The target is an addiction module toxin of the HicA family.

Target sequence: MPKPIKLQIVIRVLQEKGFFFVSQKGSHAKFKKDGKPTRVVIVKMSKKEIPFGTFRSILFLSGLKEGDFIGKK

Starting nanobody, numbered sequentially along its chain: QVQLVESGGGLVQAGDSLRLSCAASGLLFIFVTVGWFRQAPGREREFVASIDDSGSSTYGTDSVKGRFAISRDNAKNTMYLQMNSLKPEDTAVYYCAAGFPNGGGVRYRYWGQGTQVTVSS

All structures and effects on binding described here were computed, and none was measured.

The first variant, F100D with R109Q in the binder's CDR3, was predicted to bind far worse than the starting design. Binder F100 had rested against R12, Q15 and E16 on a target helix, while binder R109 had hydrogen-bonded to the backbone of that E16. The variant could not be placed reliably on the target, so its contacts were unknown. Plausibly, aspartate gave up a broad packing surface and brought a negative charge near target E16, though either swap could have contributed.

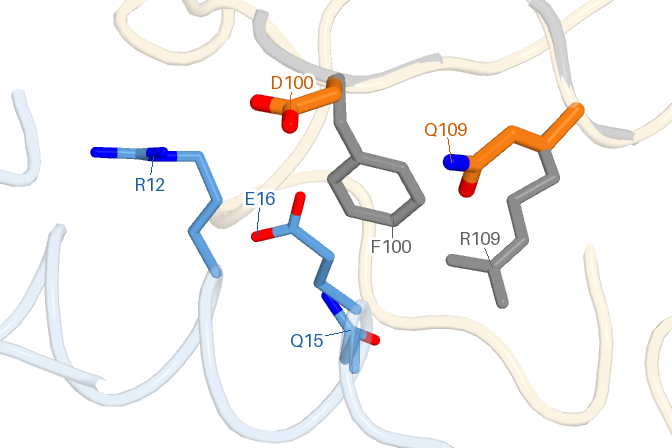
Binder swaps F100D and R109Q are overlaid on the earlier pose beside target R12, Q15 and E16, with old side chains gray, new ones orange and target residues blue. The close-ups each come from a single predicted structure, whose polar contacts are dashed; the description keeps to bonds found in a majority of the models.

Swapping L28I and Y110F into the starting design was expected to hurt. Binder L28 had made a backbone hydrogen bond to target Q15 and packed against target F21 and F31. Isoleucine kept all of these and also reached target I11 and M45, while binder position 110 only grazed target Q15 with either ring. The contacts did not explain the loss: touching more residues need not mean a better fit.

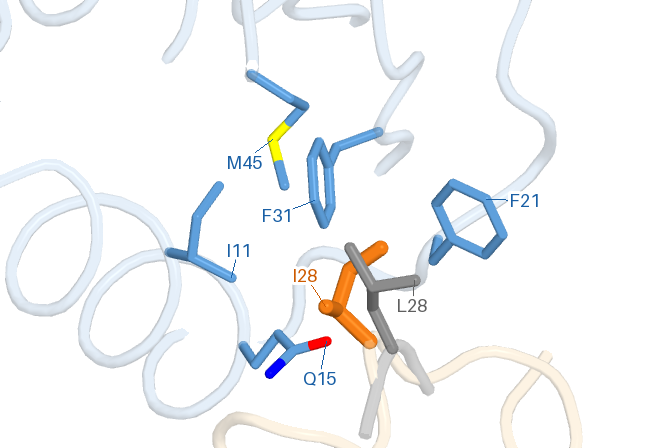
Binder swap L28I is shown with target I11, Q15, F21, F31 and M45.

D53A with R109W was predicted to destabilize the complex greatly. Binder D53, in CDR2, had formed a salt bridge with target R12, which alanine cannot make. Tryptophan put a rigid ring in place of the flexible arginine that had reached the backbone of target E16. No dependable pose emerged, so the loss of these polar links was only a likely explanation.

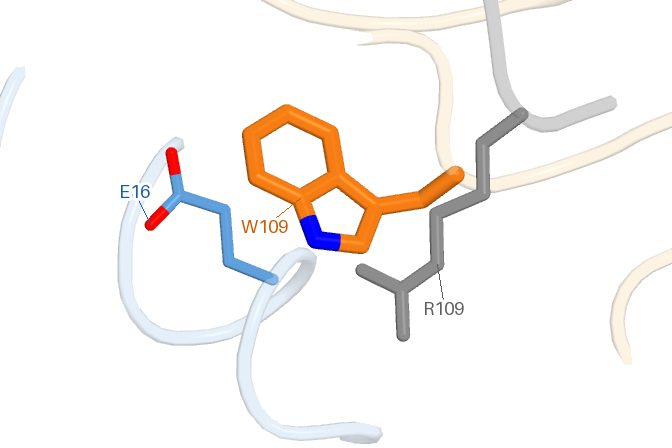
Binder swap R109W is shown beside target E16.

In CDR1, the pair G26Y and L27N was expected to hurt badly. Binder G26 had shared a backbone-to-backbone hydrogen bond with F21 on a target strand, and binder L27 had leaned on target Q15. The new arrangement was uncertain. A bulky ring may have disturbed the backbone pairing, or polar asparagine may have replaced leucine's packing poorly.

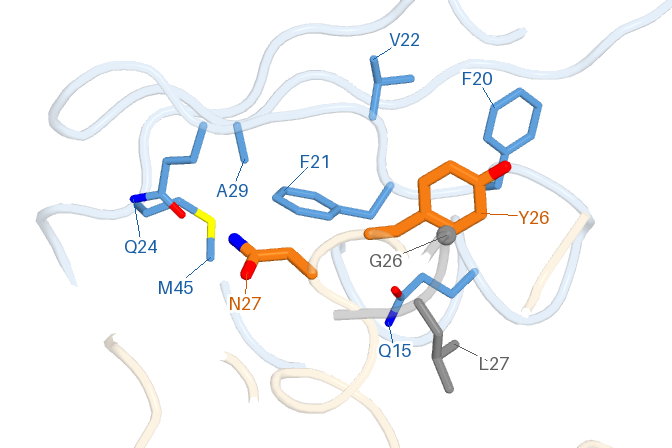
Binder swaps G26Y and L27N are overlaid on the earlier pose near target residues including Q15, F20 and F21.

A variant combining L27S with R109W was predicted to bind worse. It altered the binder side chains that had met target Q15 and the backbone of target E16, and it had no trustworthy pose. The penalty was smaller than when R109W accompanied D53A, which suggested that, alongside this tryptophan, losing the binder's aspartate cost more than shortening its L27.

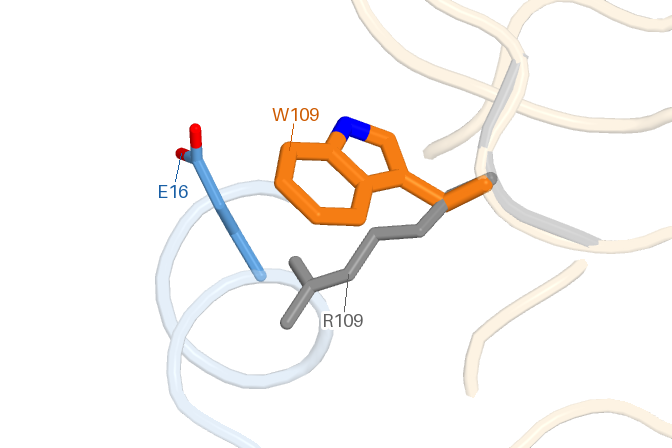
Binder swap R109W is overlaid on the earlier pose next to target E16.

F31L and V32N together were predicted to destabilize the complex severely. The binder's F31 had covered L7, Q8 and I11 on the target helix, whereas binder V32 had only brushed target Q15. The variant's contacts could not be established. Leucine is hydrophobic but lacks phenylalanine's flat face, so it may have covered this patch less well; the asparagine could also have unsettled the loop.

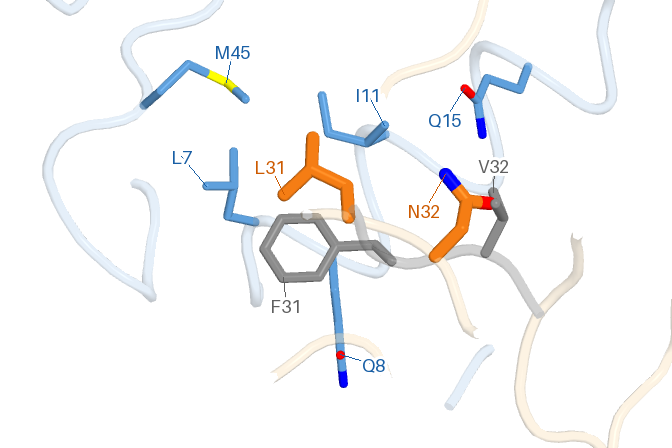
Binder swaps F31L and V32N appear with target L7, Q8, I11, Q15 and M45.

With D53R and F100V, the nanobody was predicted to bind much worse. Both original residues had engaged target R12, one through charge and the other through packing. Although no reliable pose was available, chemistry suggested two problems: arginine would face another positive charge, and valine would be too small to span target R12, Q15 and E16.

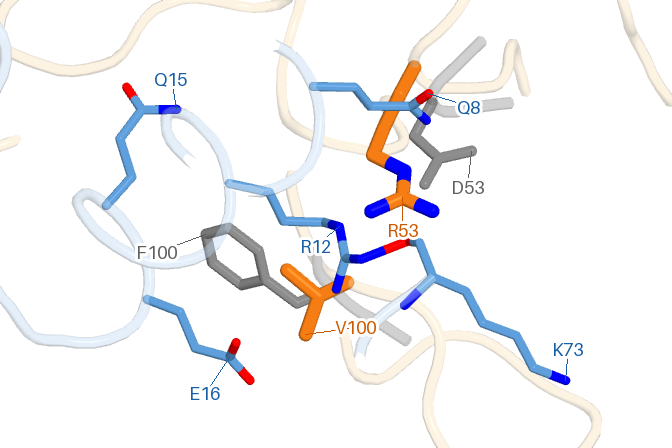
Binder swaps F100V and D53R are overlaid on the earlier pose with target Q8, R12, Q15, E16 and K73.

G26L with F100L was expected to hurt greatly. The swaps fell at the backbone pairing with target F21 and at the ring lying on the target helix, and they left the binding geometry unresolved. Hydrophobic character alone may have been insufficient at binder position 100, but the second leucine prevented a clean reading. The starting nanobody remained the best design so far.

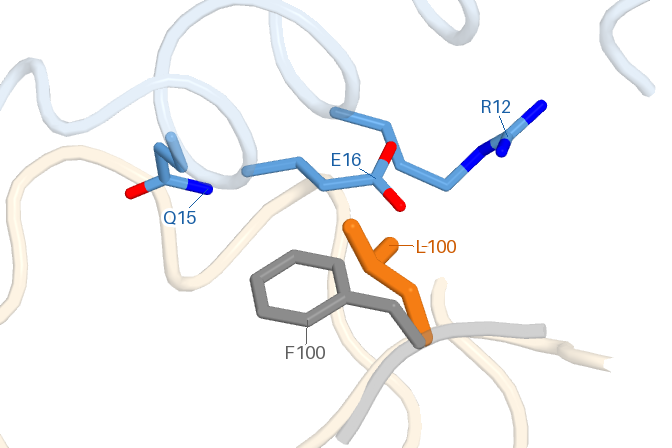
Binder swap F100L is overlaid on the earlier pose against target R12, Q15 and E16.

V34A in CDR1 and S57T in CDR2 were predicted to stabilize the complex. Neither position held a steady contact with the target before or after. Elsewhere, binder F31 gained packing against target M45 and binder D53 gained a backbone hydrogen bond to target Q8, while binder P101 lost its contact with target R12. The swaps may have acted indirectly, by adjusting how the loops sat. Both were carried forward.

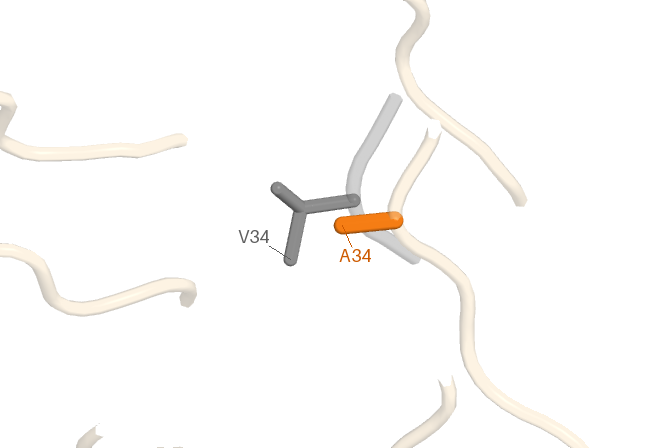
Binder swap V34A is shown with no target residue near enough to draw.

The variant carrying F31Y and N102K was predicted to bind better than the best design so far, and both swaps were kept. Binder Y31 retained packing against target Q8, I11 and M45 but no longer met target L7. Binder position 102 had no persistent contact in either form. Tyrosine preserved the aromatic face and added a hydroxyl, which might suit this partly polar patch, but no new contact accounted for the gain.

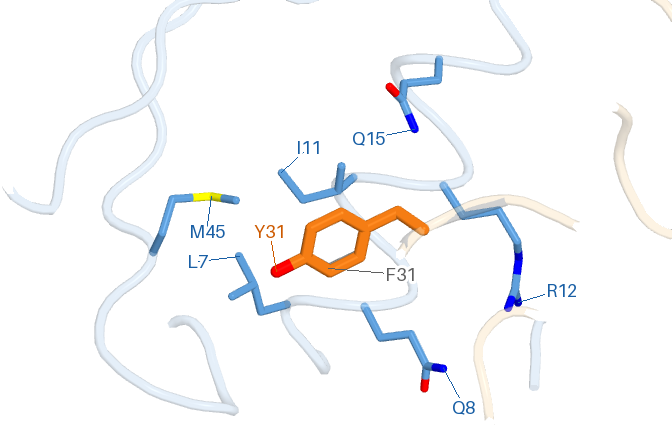
Binder swap F31Y is shown among target L7, Q8, I11, R12, Q15 and M45.

G26L paired with L28Y was predicted to destabilize the complex sharply. Binder L28 had fitted against the rings of target F21 and F31, close to where binder G26 paired with the target strand. The variant had no credible placement. Tyrosine may have been too large for that site, although G26L had now appeared in two unfavorable pairs and could have shared the blame.

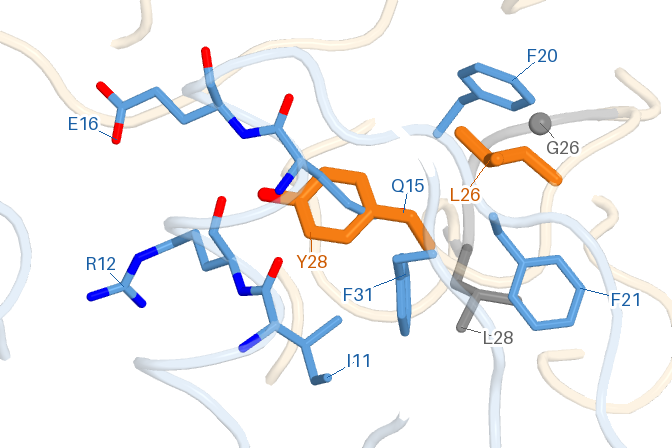
Binder swaps L28Y and G26L are overlaid on the earlier pose near target residues including Q15, F20, F21 and F31.

Introducing L27F and D53R was expected to hurt severely. By this stage binder D53 packed against and hydrogen-bonded to target Q8 as well as bridging to target R12, and binder L27 still touched target Q15. The new contacts were uncertain. As in the earlier D53R variant, repulsion from target R12 was a reasonable inference, with an unknown contribution from the added ring.

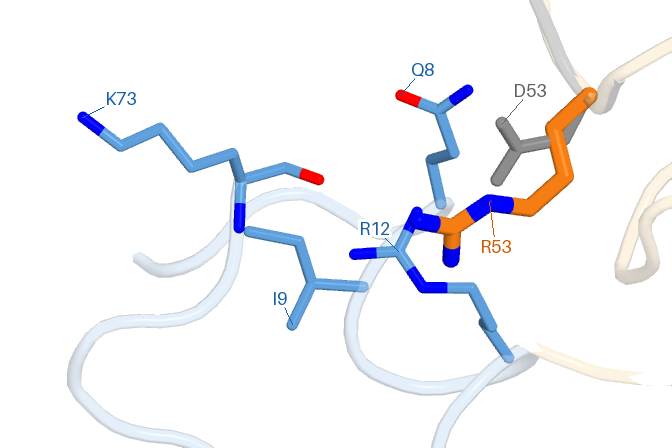
Binder swap D53R is overlaid on the earlier pose with target Q8, I9, R12 and K73.

The CDR3 swaps F100K and Y110R gave a variant predicted to bind far worse. Binder F100 had lain across target R12, Q15 and E16, while binder Y110 had scarcely reached that Q15. No convincing pose remained. Any attraction of the new positive charges to target E16 apparently failed to compensate for the lost rings, and target R12 may have repelled the lysine.

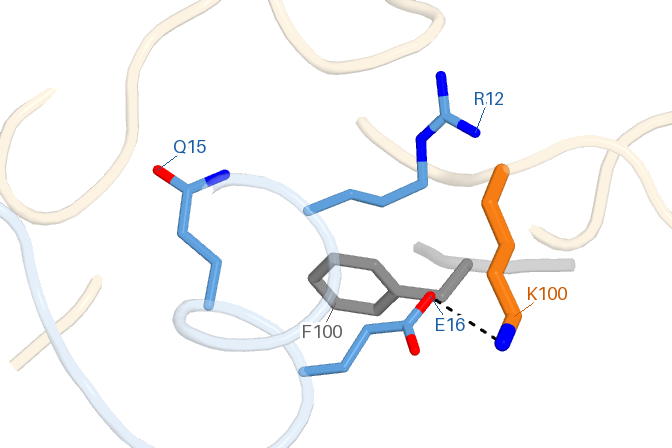
Binder swap F100K appears beside target R12, Q15 and E16.

I30G with R107E was expected to help, and this variant became the best design so far. Neither position touched the target consistently, with the old residues or the new. However, binder Y31 gained a backbone hydrogen bond to target Q15, and binder R109 added packing against target E16. Glycine's backbone freedom or the charge reversal in CDR3 may have let these neighbors settle closer, but the two effects could not be separated.

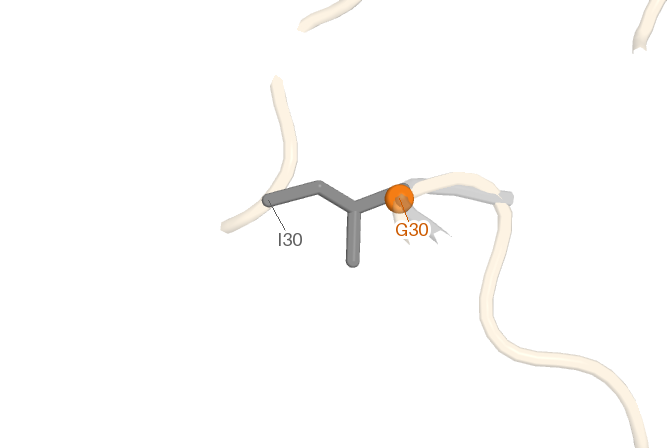
Binder swap I30G is shown without target residues, none being close enough to draw.

Y31N and G104Y were predicted to destabilize the complex greatly. Binder Y31 had packed against target Q8, I11 and M45 and made the backbone hydrogen bond to target Q15. Asparagine kept only the contact with target I11, and binder position 104 made no steady contact in either form. The shrunken footprint pointed to the missing ring as the likelier cause, without excluding an indirect effect of G104Y.

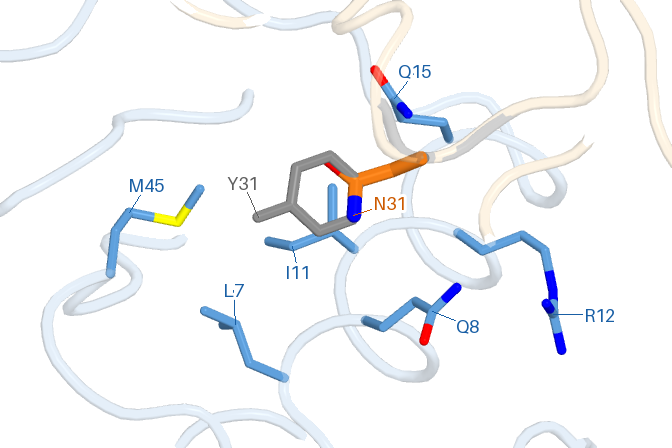
Binder swap Y31N is shown with target L7, Q8, I11, R12, Q15 and M45.

A variant with Y31W and F100N was predicted to bind much worse. It changed both binder rings that had rested on the target helix, and its position could not be determined with confidence. Tryptophan may have been too bulky for the patch around target Q8, I11 and M45, while asparagine offered little surface to lay across target R12, Q15 and E16.

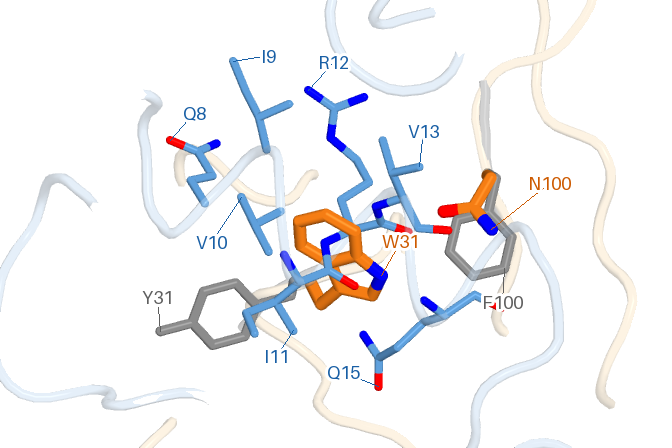
Binder swaps Y31W and F100N are overlaid on the earlier pose near target residues including Q8, I11, R12 and Q15.

Combining Y31V with R109Y was expected to hurt badly. No reliable pose showed what replaced the old contacts. Short, branched valine probably could not cover target Q8, I11 and M45 as the ring had. At binder position 109, tyrosine lacked the flexibility and positive charge that seemed suited to target E16.

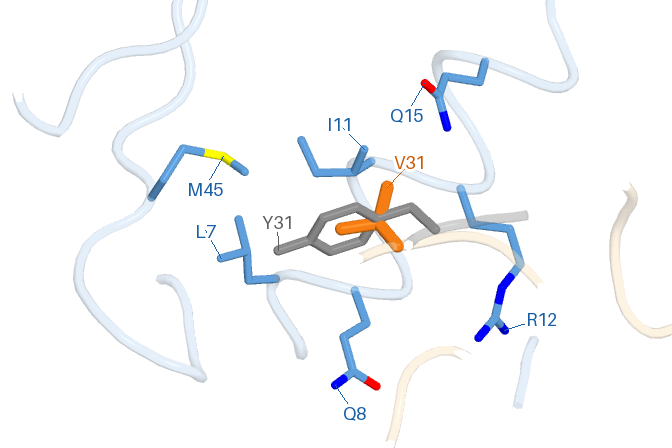
Binder swap Y31V appears among target L7, Q8, I11, R12, Q15 and M45.

G26Q and F29L, both in CDR1, were predicted to stabilize the complex and were carried forward. Binder Q26 kept the backbone pairing with target F21 and added packing against target F20. Binder position 29 had no lasting contact before or after, and binder Y31 lost its backbone hydrogen bond to target Q15. Glycine was therefore not required for the strand pairing. Glutamine's flexible chain lying against the target ring offered a plausible benefit, though F29L may also have mattered.

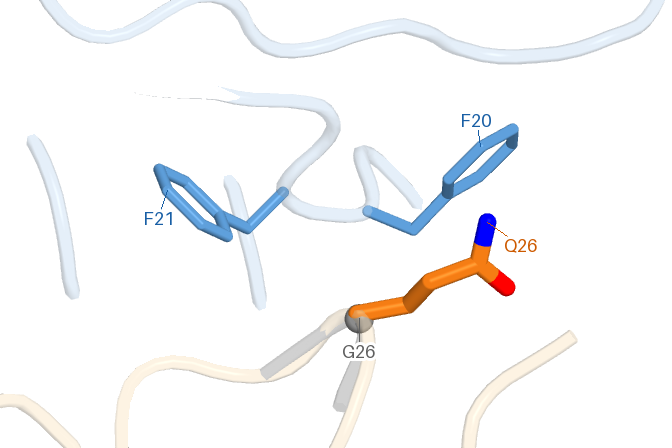
Binder swap G26Q is shown beside target F20 and F21.

With L28A and R109K, the design was predicted to bind far worse, and neither swap was kept. Binder A28 retained the backbone hydrogen bond to target Q15 and the packing against target F21, but no longer reached target F31. Binder K109 merely skimmed target E16, losing arginine's hydrogen bond and packing despite having the same charge. Binder Y31 picked up target L7, which apparently did not make up for these losses.

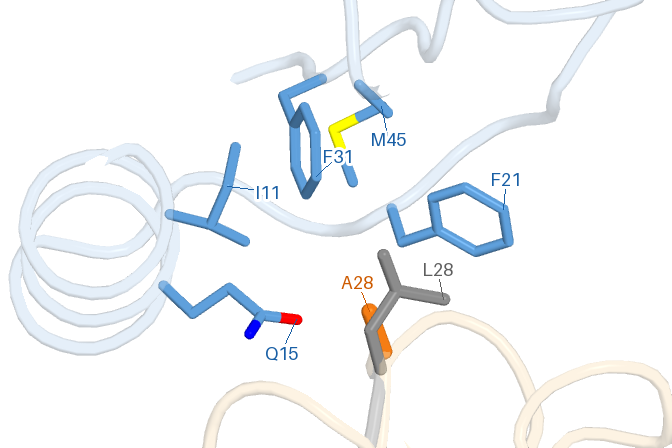
Binder swap L28A is shown with target I11, Q15, F21, F31 and M45.

The best design overall carried G26Q, F29L, I30G, F31Y, V34A, S57T, N102K and R107E. It was predicted to bind far better than the starting nanobody, and its interface was modelled with confidence.

Final sequence: QVQLVESGGGLVQAGDSLRLSCAASQLLLGYVTAGWFRQAPGREREFVASIDDSGSTTYGTDSVKGRFAISRDNAKNTMYLQMNSLKPEDTAVYYCAAGFPKGGGVEYRYWGQGTQVTVSS

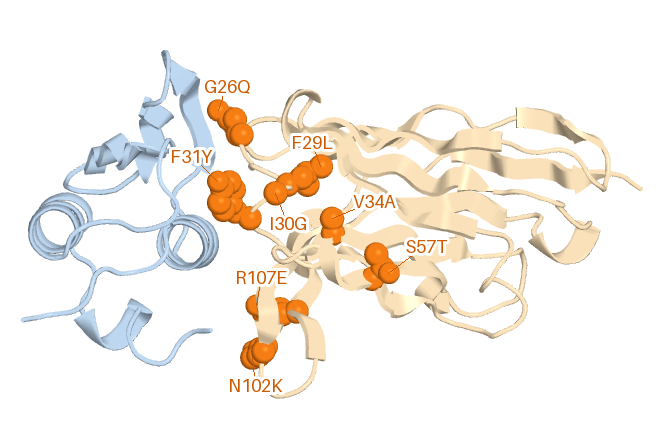
The whole final complex is shown with the target pale blue, the binder pale orange and the side chains that differ from the start as orange spheres.

The predictions favored a binder that covered the target helix from Q8 to E16 and the strand residues beside it. On the helix, they favored six-membered aromatic rings at two binder positions: tyrosine or phenylalanine at 31, against target Q8, I11 and M45, and phenylalanine at 100, across target R12, Q15 and E16. Polar contacts flanked this packing, with binder D53 engaging target R12 and Q8, and binder R109 reaching the backbone of target E16. In CDR1, binder L27 lay against target Q15, binder L28 fitted against target F21 and F31, and binder Q26 paired with the backbone of target F21 while resting on target F20.

The predictions disfavored variants with smaller, aliphatic or charged replacements for the two rings, tryptophan at binder position 31, or a neutral or positive residue at 53. They also went against variants that replaced binder L27, L28 or R109, even conservatively, or put leucine or tyrosine at 26. Because swaps came in pairs, each single-position preference remained an inference. Every predicted gain included a swap at a position with no steady target contact, so the favored approach was to preserve the main packing and polar contacts while varying the loop residues around them.